# Designing a minibinder for a bacterial DUF1569 domain-containing protein

Target sequence: MSAALQLELESMLAQLSKLQSESTAKWGQMTAQRMVEHLADALYMSIGQGDFKLEVPEDRIERMQAWLETDKPMAKDIQVSFATPSTPLRNEEIETAIDEFTEAFLAFLEHYENQPDQTALHPFYGNLNYAQWQKLHTKHFAHHFEQFGLI

Starting binder: QREQVIRILRRIARVLIRLIFKKRAARAARRRGGRRRRRSAPLTPSQEREQRRYEEAFERLFQRAEAGPGEGFARIQALLQELAEILRALLLRQ

Here is the predicted structure of the unmutated complex.
Amino acid sequence: MSAALQLELESMLAQLSKLQSESTAKWGQMTAQRMVEHLADALYMSIGQGDFKLEVPEDRIERMQAWLETDKPMAKDIQVSFATPSTPLRNEEIETAIDEFTEAFLAFLEHYENQPDQTALHPFYGNLNYAQWQKLHTKHFAHHFEQFGLI
Amino acid sequence: QREQVIRILRRIARVLIRLIFKKRAARAARRRGGRRRRRSAPLTPSQEREQRRYEEAFERLFQRAEAGPGEGFARIQALLQELAEILRALLLRQ
Repeated sequence: MSAALQLELESMLAQLSKLQSESTAKWGQMTAQRMVEHLADALYMSIGQGDFKLEVPEDRIERMQAWLETDKPMAKDIQVSFATPSTPLRNEEIETAIDEFTEAFLAFLEHYENQPDQTALHPFYGNLNYAQWQKLHTKHFAHHFEQFGLI
Repeated sequence: QREQVIRILRRIARVLIRLIFKKRAARAARRRGGRRRRRSAPLTPSQEREQRRYEEAFERLFQRAEAGPGEGFARIQALLQELAEILRALLLRQ
């Protein structure tokens, strides 16, 4: 049983403070800084930033979204086309990447505060509303926090 | 514990100020025909000076919270109240 992640900025930043640039993943090929930038990317996707399109058949969306309502964690070792470990880093160092994650999370909160009925497309889960994005981010961030021993 | 909470709040405040001024610069650039695709536009010198003033005000707040004679939770509570007041004033001036 993995530890629960609180989708709250203070709690997540406390956990991220344990992360060092040389921290290694327990599984997969991702570096510590790539992981942090990957989480920021997920947050930007959840507010409609980026050019994404559905990558699964439309008749699968209902099942994909139903999975979000379960307590099941994300599977390890799944690779997706929009989040490869080899994606180039954009921040000079990990502390700046954590600043970007912080900015992305604040943008996520503000977006849905201002536009509570908006949705954003996820390539595999379809159009998700705020509550669904919160559930997905919780599972996704917990997966990567566990990957790096933060929880 | 208290030092970690203050460190986290300092990061959040720093990022919030940057986010607010990025949005102000982007709005100004759009009004002058700028492309909307950029996530941020460069700050003007005037905007940079205003941003630094807020950054300095928050840093003085955090230094008071670190040095003050109050005990842990009371200092953090006072810091949060002052931070909330400054952020409210900054957002309402948009």

All structures and binding outcomes here are computed predictions, and none comes from an assay.

## Along the binder's first helix

Problem: What does changing glutamine 4 to leucine do?

Solution: Predicted affinity increases, and this mutant becomes the baseline. Both side chains only graze the target's Ala14 and Ser17, so contacts don't explain the gain.

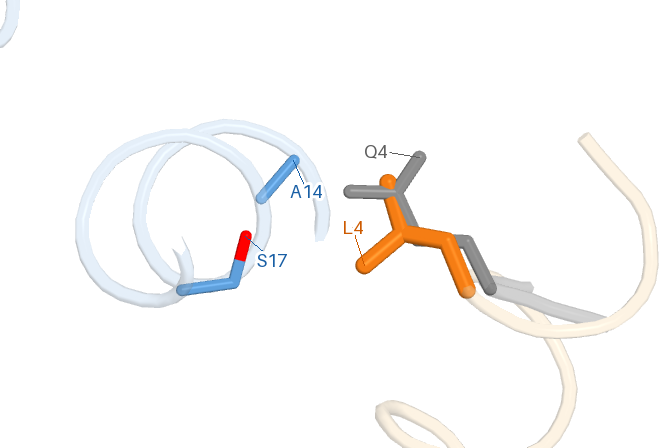
Glutamine 4 to leucine near target Ala14 and Ser17, with the old side chain gray, the new one orange and target residues blue. Only one of the repeated predictions is pictured each time, with dashes for its possible hydrogen bonds; some don't hold up in repeat predictions, and the text doesn't count them.

Problem: What about isoleucine 8 to arginine?

Solution: Predicted affinity decreases sharply, so the baseline stays. Ile8 rests against the target's Glu10, Leu13 and Ala14, whereas the mutant cannot be placed reliably. A long, charged side chain probably suits this largely nonpolar patch poorly.

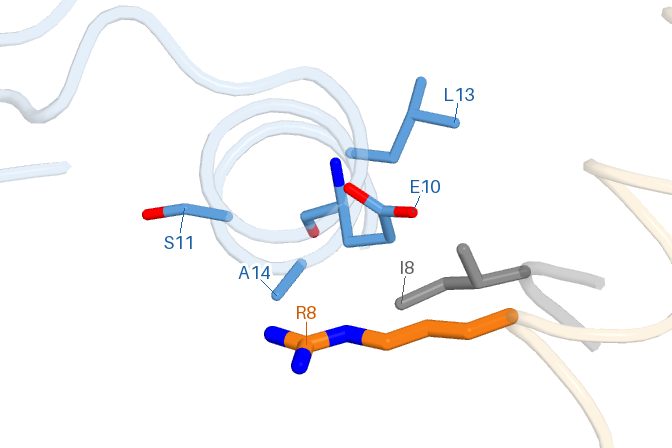
Isoleucine 8 to arginine, laid onto the earlier pose, with target Glu10, Ser11, Leu13 and Ala14.

Problem: How does a mutant combining isoleucine 8 to methionine, isoleucine 12 to valine and leucine 19 to phenylalanine fare?

Solution: It is expected to reduce affinity greatly and is dropped. Met8 loses the target's Ala14, while the shorter Val12 loses Leu9 and only brushes Leu13. Position 19 shifts from target Glu103 and Leu106 to Ala107 and Glu110. All three stay nonpolar, which suggests that shape matters too.

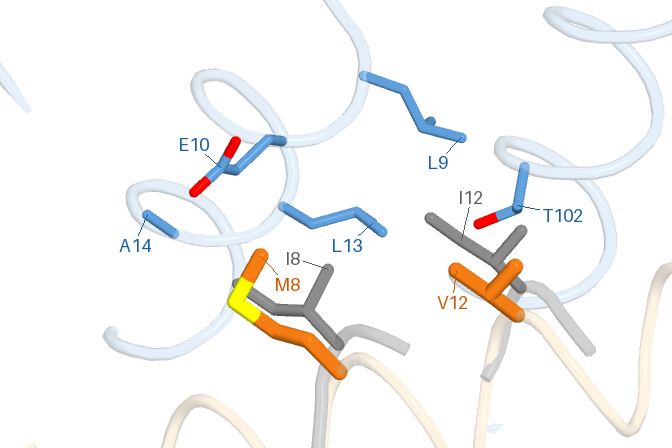
Isoleucine 8 to methionine and isoleucine 12 to valine, with target Leu9, Glu10, Leu13, Ala14 and Thr102.

Problem: What follows from arginine 2 to leucine with leucine 19 to methionine?

Solution: The pair is expected to enhance affinity and joins the baseline. Position 2 has no lasting target contact either way. Met19 keeps the target's Glu103 and Leu106 and adds Ala107. Its flexible chain may fit this surface better, though neither change is tested alone.

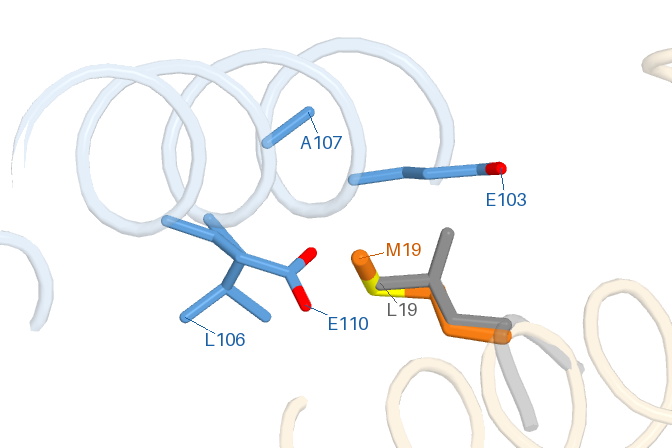
Leucine 19 to methionine, with target Glu103, Leu106, Ala107 and Glu110.

Problem: And valine 15 to methionine with arginine 39 to asparagine?

Solution: Predicted affinity decreases steeply, and both changes are discarded. Val15 sits against the target's Asp99, Thr102 and Glu103, and the loop residue Arg39 touches and hydrogen-bonds to target Gln49. The mutant has no dependable binding position. Crowding at 15 or loss of the loop contact could be responsible.

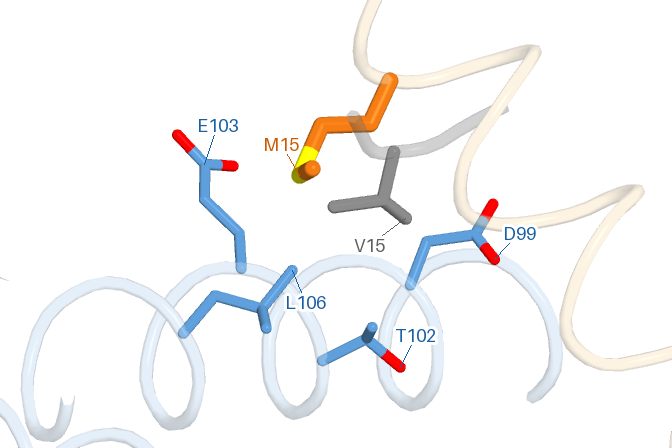
Valine 15 to methionine, with target Asp99, Thr102, Glu103 and Leu106.

## The periphery and the charged contacts

Problem: Does anything come of glutamine 1 to aspartate with leucine 90 to valine?

Solution: Predicted affinity is essentially unchanged, and the baseline stands. Neither the first residue nor position 90, in helix 3, engages the target consistently before or after.

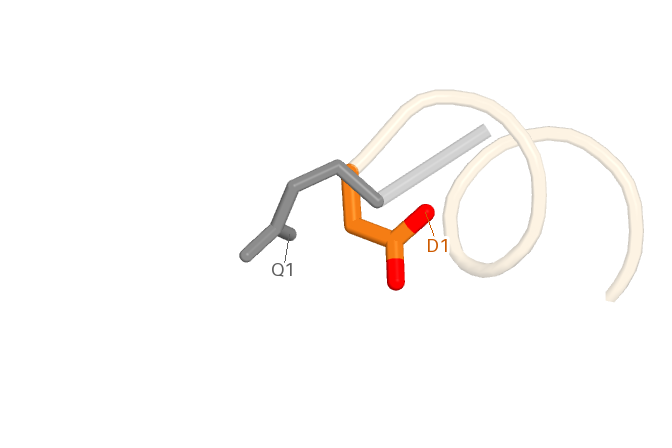
Glutamine 1 to aspartate, with no target residue close enough to draw.

Problem: What about alanine 41 to proline, glutamine 51 to methionine and tyrosine 54 to methionine?

Solution: Predicted affinity holds level, so none is adopted. These loop and helix 2 positions make no regular target contact. Elsewhere, the binder's Leu91 meets target Glu110, while its Lys23 loses a salt bridge to that residue.

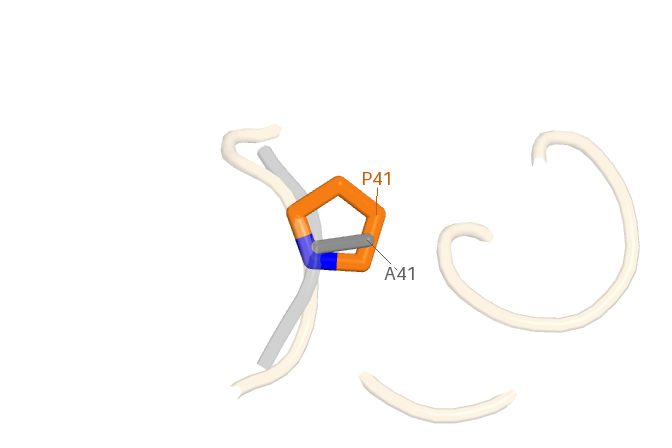
Alanine 41 to proline, with no target residue within drawing range.

Problem: How do leucine 4 to asparagine, arginine 11 to glutamate and methionine 19 to lysine act together?

Solution: They are expected to reduce affinity severely and are left behind. No reliable complex emerges. Arg11 had lain against the target's Leu13 and Ile98, hydrogen-bonded to the Glu95 backbone, and formed salt bridges with Glu95 and Asp99. Glutamate would plausibly repel those acids, but replacing Leu4 and the nonpolar Met19 may also contribute.

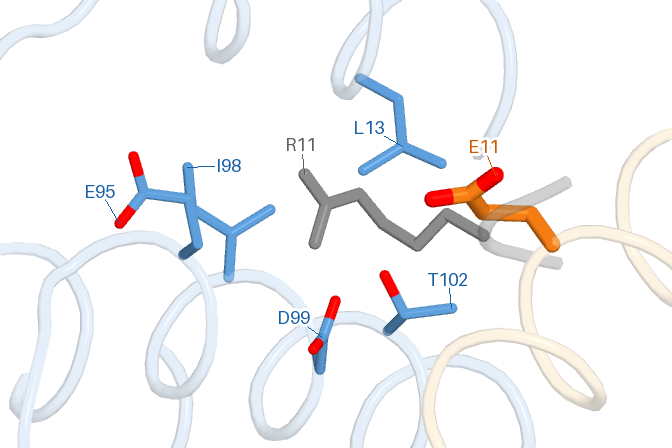
Arginine 11 to glutamate, with target Leu13, Glu95, Ile98, Asp99 and Thr102.

Problem: What happens with valine 5 to glutamate, alanine 41 to proline and arginine 75 to glutamate?

Solution: Predicted affinity increases, and all three enter the baseline. Positions 41 and 75 remain out of steady contact, and Glu5 brings a like charge near the target's Glu10, normally a drawback. In the binder's helix 3, Gln77 and Gln81 gain hydrogen bonds to target Gln6, and Gln81 also bonds to the target's Met1 backbone. The binder's Lys23 loses its bridge to target Glu110. The benefit may be indirect and cannot be assigned to one change.

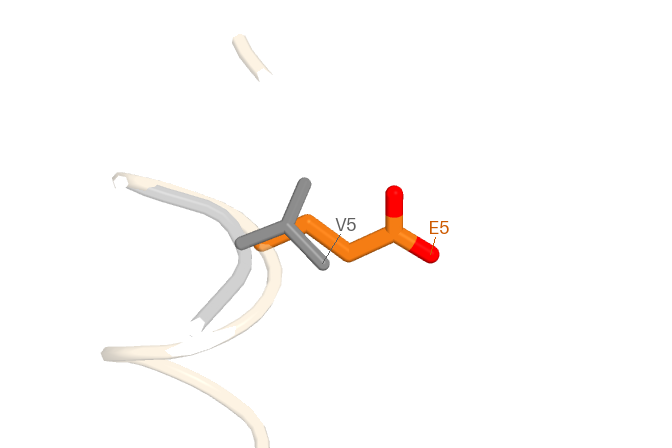
Valine 5 to glutamate, with no target residue near enough to show.

## Around the target's Leu106

Problem: What is the effect of leucine 16 to lysine with arginine 35 to proline?

Solution: Predicted affinity decreases, and the baseline is retained. Lys16 still touches the target's Leu106, but puts a charge beside a nonpolar partner. Loop position 35 has no consistent contact, though proline could restrict the backbone. The binder's Lys23 bridge returns, while its Gln77 and Gln81 hydrogen bonds vanish.

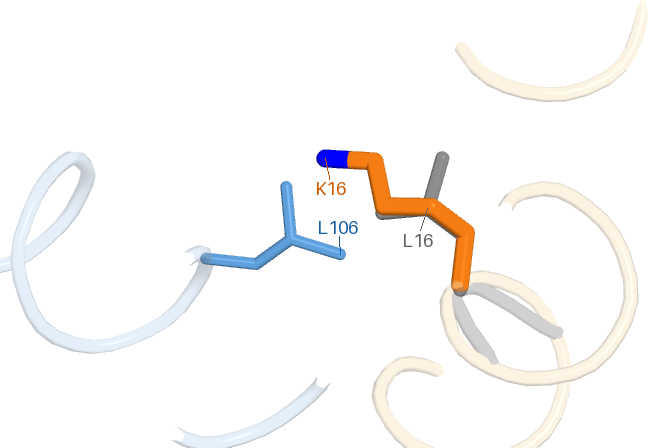
Leucine 16 to lysine, with target Leu106.

Problem: How about methionine 19 to arginine, glutamate 48 to alanine and arginine 93 to serine?

Solution: This mutant is expected to reduce affinity and is set aside. Arg19 forms salt bridges with the target's Glu103 and Glu110 and keeps Ala107, but loses Leu106. Positions 48 and 93 stay off the interface. The binder's Gln81 bonds and its Arg88 packing against target Glu110 also go. The new salt bridges apparently fail to offset the losses.

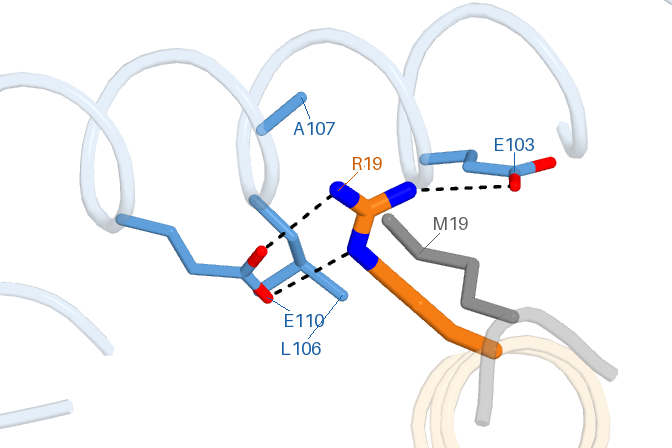
Methionine 19 to arginine, with target Glu103, Leu106, Ala107 and Glu110.

## The flanks of helices 1 and 3

Problem: What do isoleucine 6 to valine and arginine 35 to proline do?

Solution: Predicted affinity decreases dramatically, so neither is kept. Neither position touches the target steadily. The binder's Gln77 and Gln81 bonds disappear, while its Lys23 and Leu92 gain contact with target Glu110. These shifts hardly explain so large a drop. Both mutants carrying Pro35 fall short, but it never appears alone.

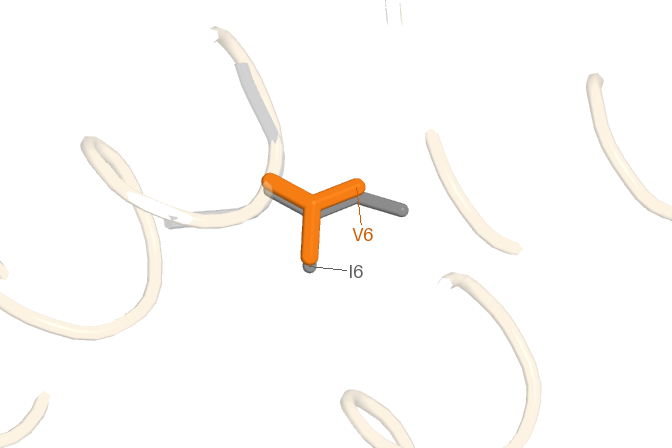
Isoleucine 6 to valine, with no target residue close enough to appear.

Problem: What results from leucine 4 to glutamine, lysine 22 to arginine and phenylalanine 58 to methionine?

Solution: A large decrease in affinity is predicted, and the baseline stays. Yet Gln4 hydrogen-bonds to the target's Ser17 and Ala14 backbone, and Arg22 preserves the salt bridge to target Glu103. Position 58 makes no stable target contact. Elsewhere, the binder's Gln77 and Gln81 lose bonds while its Lys23 and Leu92 gain contacts, leaving no clear cause.

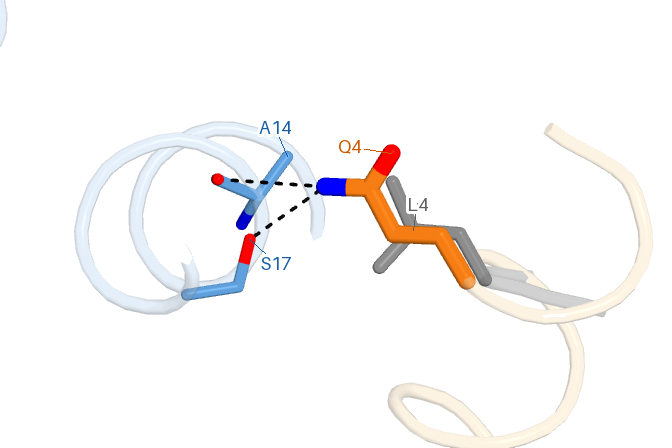
Leucine 4 to glutamine, with target Ala14 and Ser17.

Problem: What about isoleucine 12 to leucine with alanine 84 to serine?

Solution: Predicted affinity stays about the same, and the pair is not adopted. Leu12 keeps the target's Leu9 and trades Leu13 for Glu10. Ser84 hydrogen-bonds to target Glu110 and the Met1 backbone, where alanine only skimmed those residues. The binder's Gln81 bonds are lost, so gains and losses may cancel.

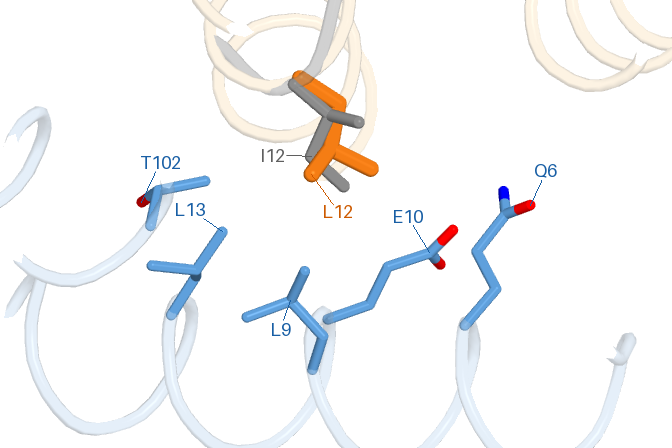
Isoleucine 12 to leucine, with target Gln6, Leu9, Glu10, Leu13 and Thr102.

Problem: How do methionine 19 to leucine, lysine 22 to glutamate and alanine 84 to glutamine fare?

Solution: They are expected to reduce affinity and are not carried forward. Leu19 retains only the target's Glu103, and Glu22 replaces a salt bridge to that acid with likely repulsion. Gln84 touches target Met1 and bonds to its backbone, but the binder's Gln81 bonds and its Arg88 bridge to target Glu113 are lost.

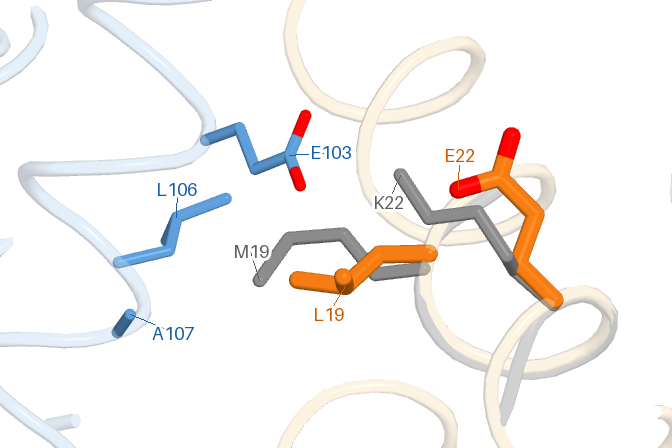
Methionine 19 to leucine and lysine 22 to glutamate, with target Glu103, Leu106 and Ala107.

Problem: What comes of leucine 4 to arginine, arginine 14 to lysine and leucine 92 to alanine?

Solution: Predicted affinity is effectively unchanged, and the baseline remains. Arg4 still grazes the target's Ala14 and Ser17, Lys14 keeps the salt bridge to Asp99, and Ala92 still touches Asn114. The binder's Gln81 bond to target Gln6 and Arg88 bridge to target Glu113 lapse without evident net cost.

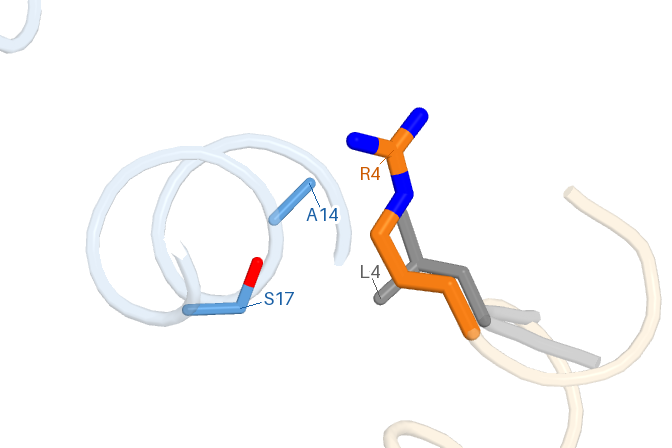
Leucine 4 to arginine, with target Ala14 and Ser17.

## What this target wants

The best design carries Leu2, Leu4, Glu5, Met19, Pro41 and Glu75. Its predicted affinity is far higher than the starting binder's, and its interface is modelled with confidence.

Final binder: QLELEIRILRRIARVLIRMIFKKRAARAARRRGGRRRRRSPPLTPSQEREQRRYEEAFERLFQRAEAGPGEGFAEIQALLQELAEILRALLLRQ

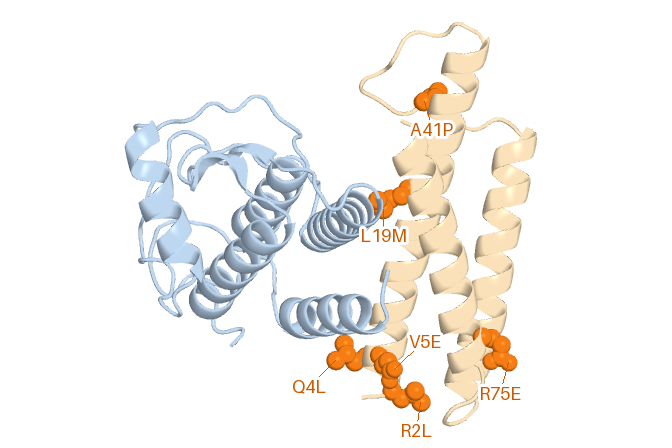
The final complex, with the target pale blue, the binder pale orange and side chains that differ from the start as orange spheres.

The predictions favor a well-fitted nonpolar stripe on the binder's helix 1. Ile8 and Ile12 cover the target's Leu9, Leu13 and Ala14, with leucine apparently tolerated at 12. Compact Val15 sits against target Thr102, while Leu16 and Met19 meet target Leu106.

Positive side chains are favored alongside this stripe: Arg11 for the target's Glu95 and Asp99, arginine or lysine at 14 for Asp99, and Lys22 for Glu103. On helix 3, Arg88, Leu91 and Leu92 meet the target's Glu110, Glu113 and Asn114 patch. The binder's Gln77 and Gln81 reach target Gln6, although Gln81's bonds seem dispensable.

The clearest thing to avoid is arginine at 8. Evidence from combined changes also argues against charges at 16 or 19, acids at 11 or 22, a smaller residue at 12, a larger one at 15, phenylalanine at 19 and proline at 35. New hydrogen bonds or salt bridges do not guarantee higher predicted affinity, and positions away from the interface can still matter.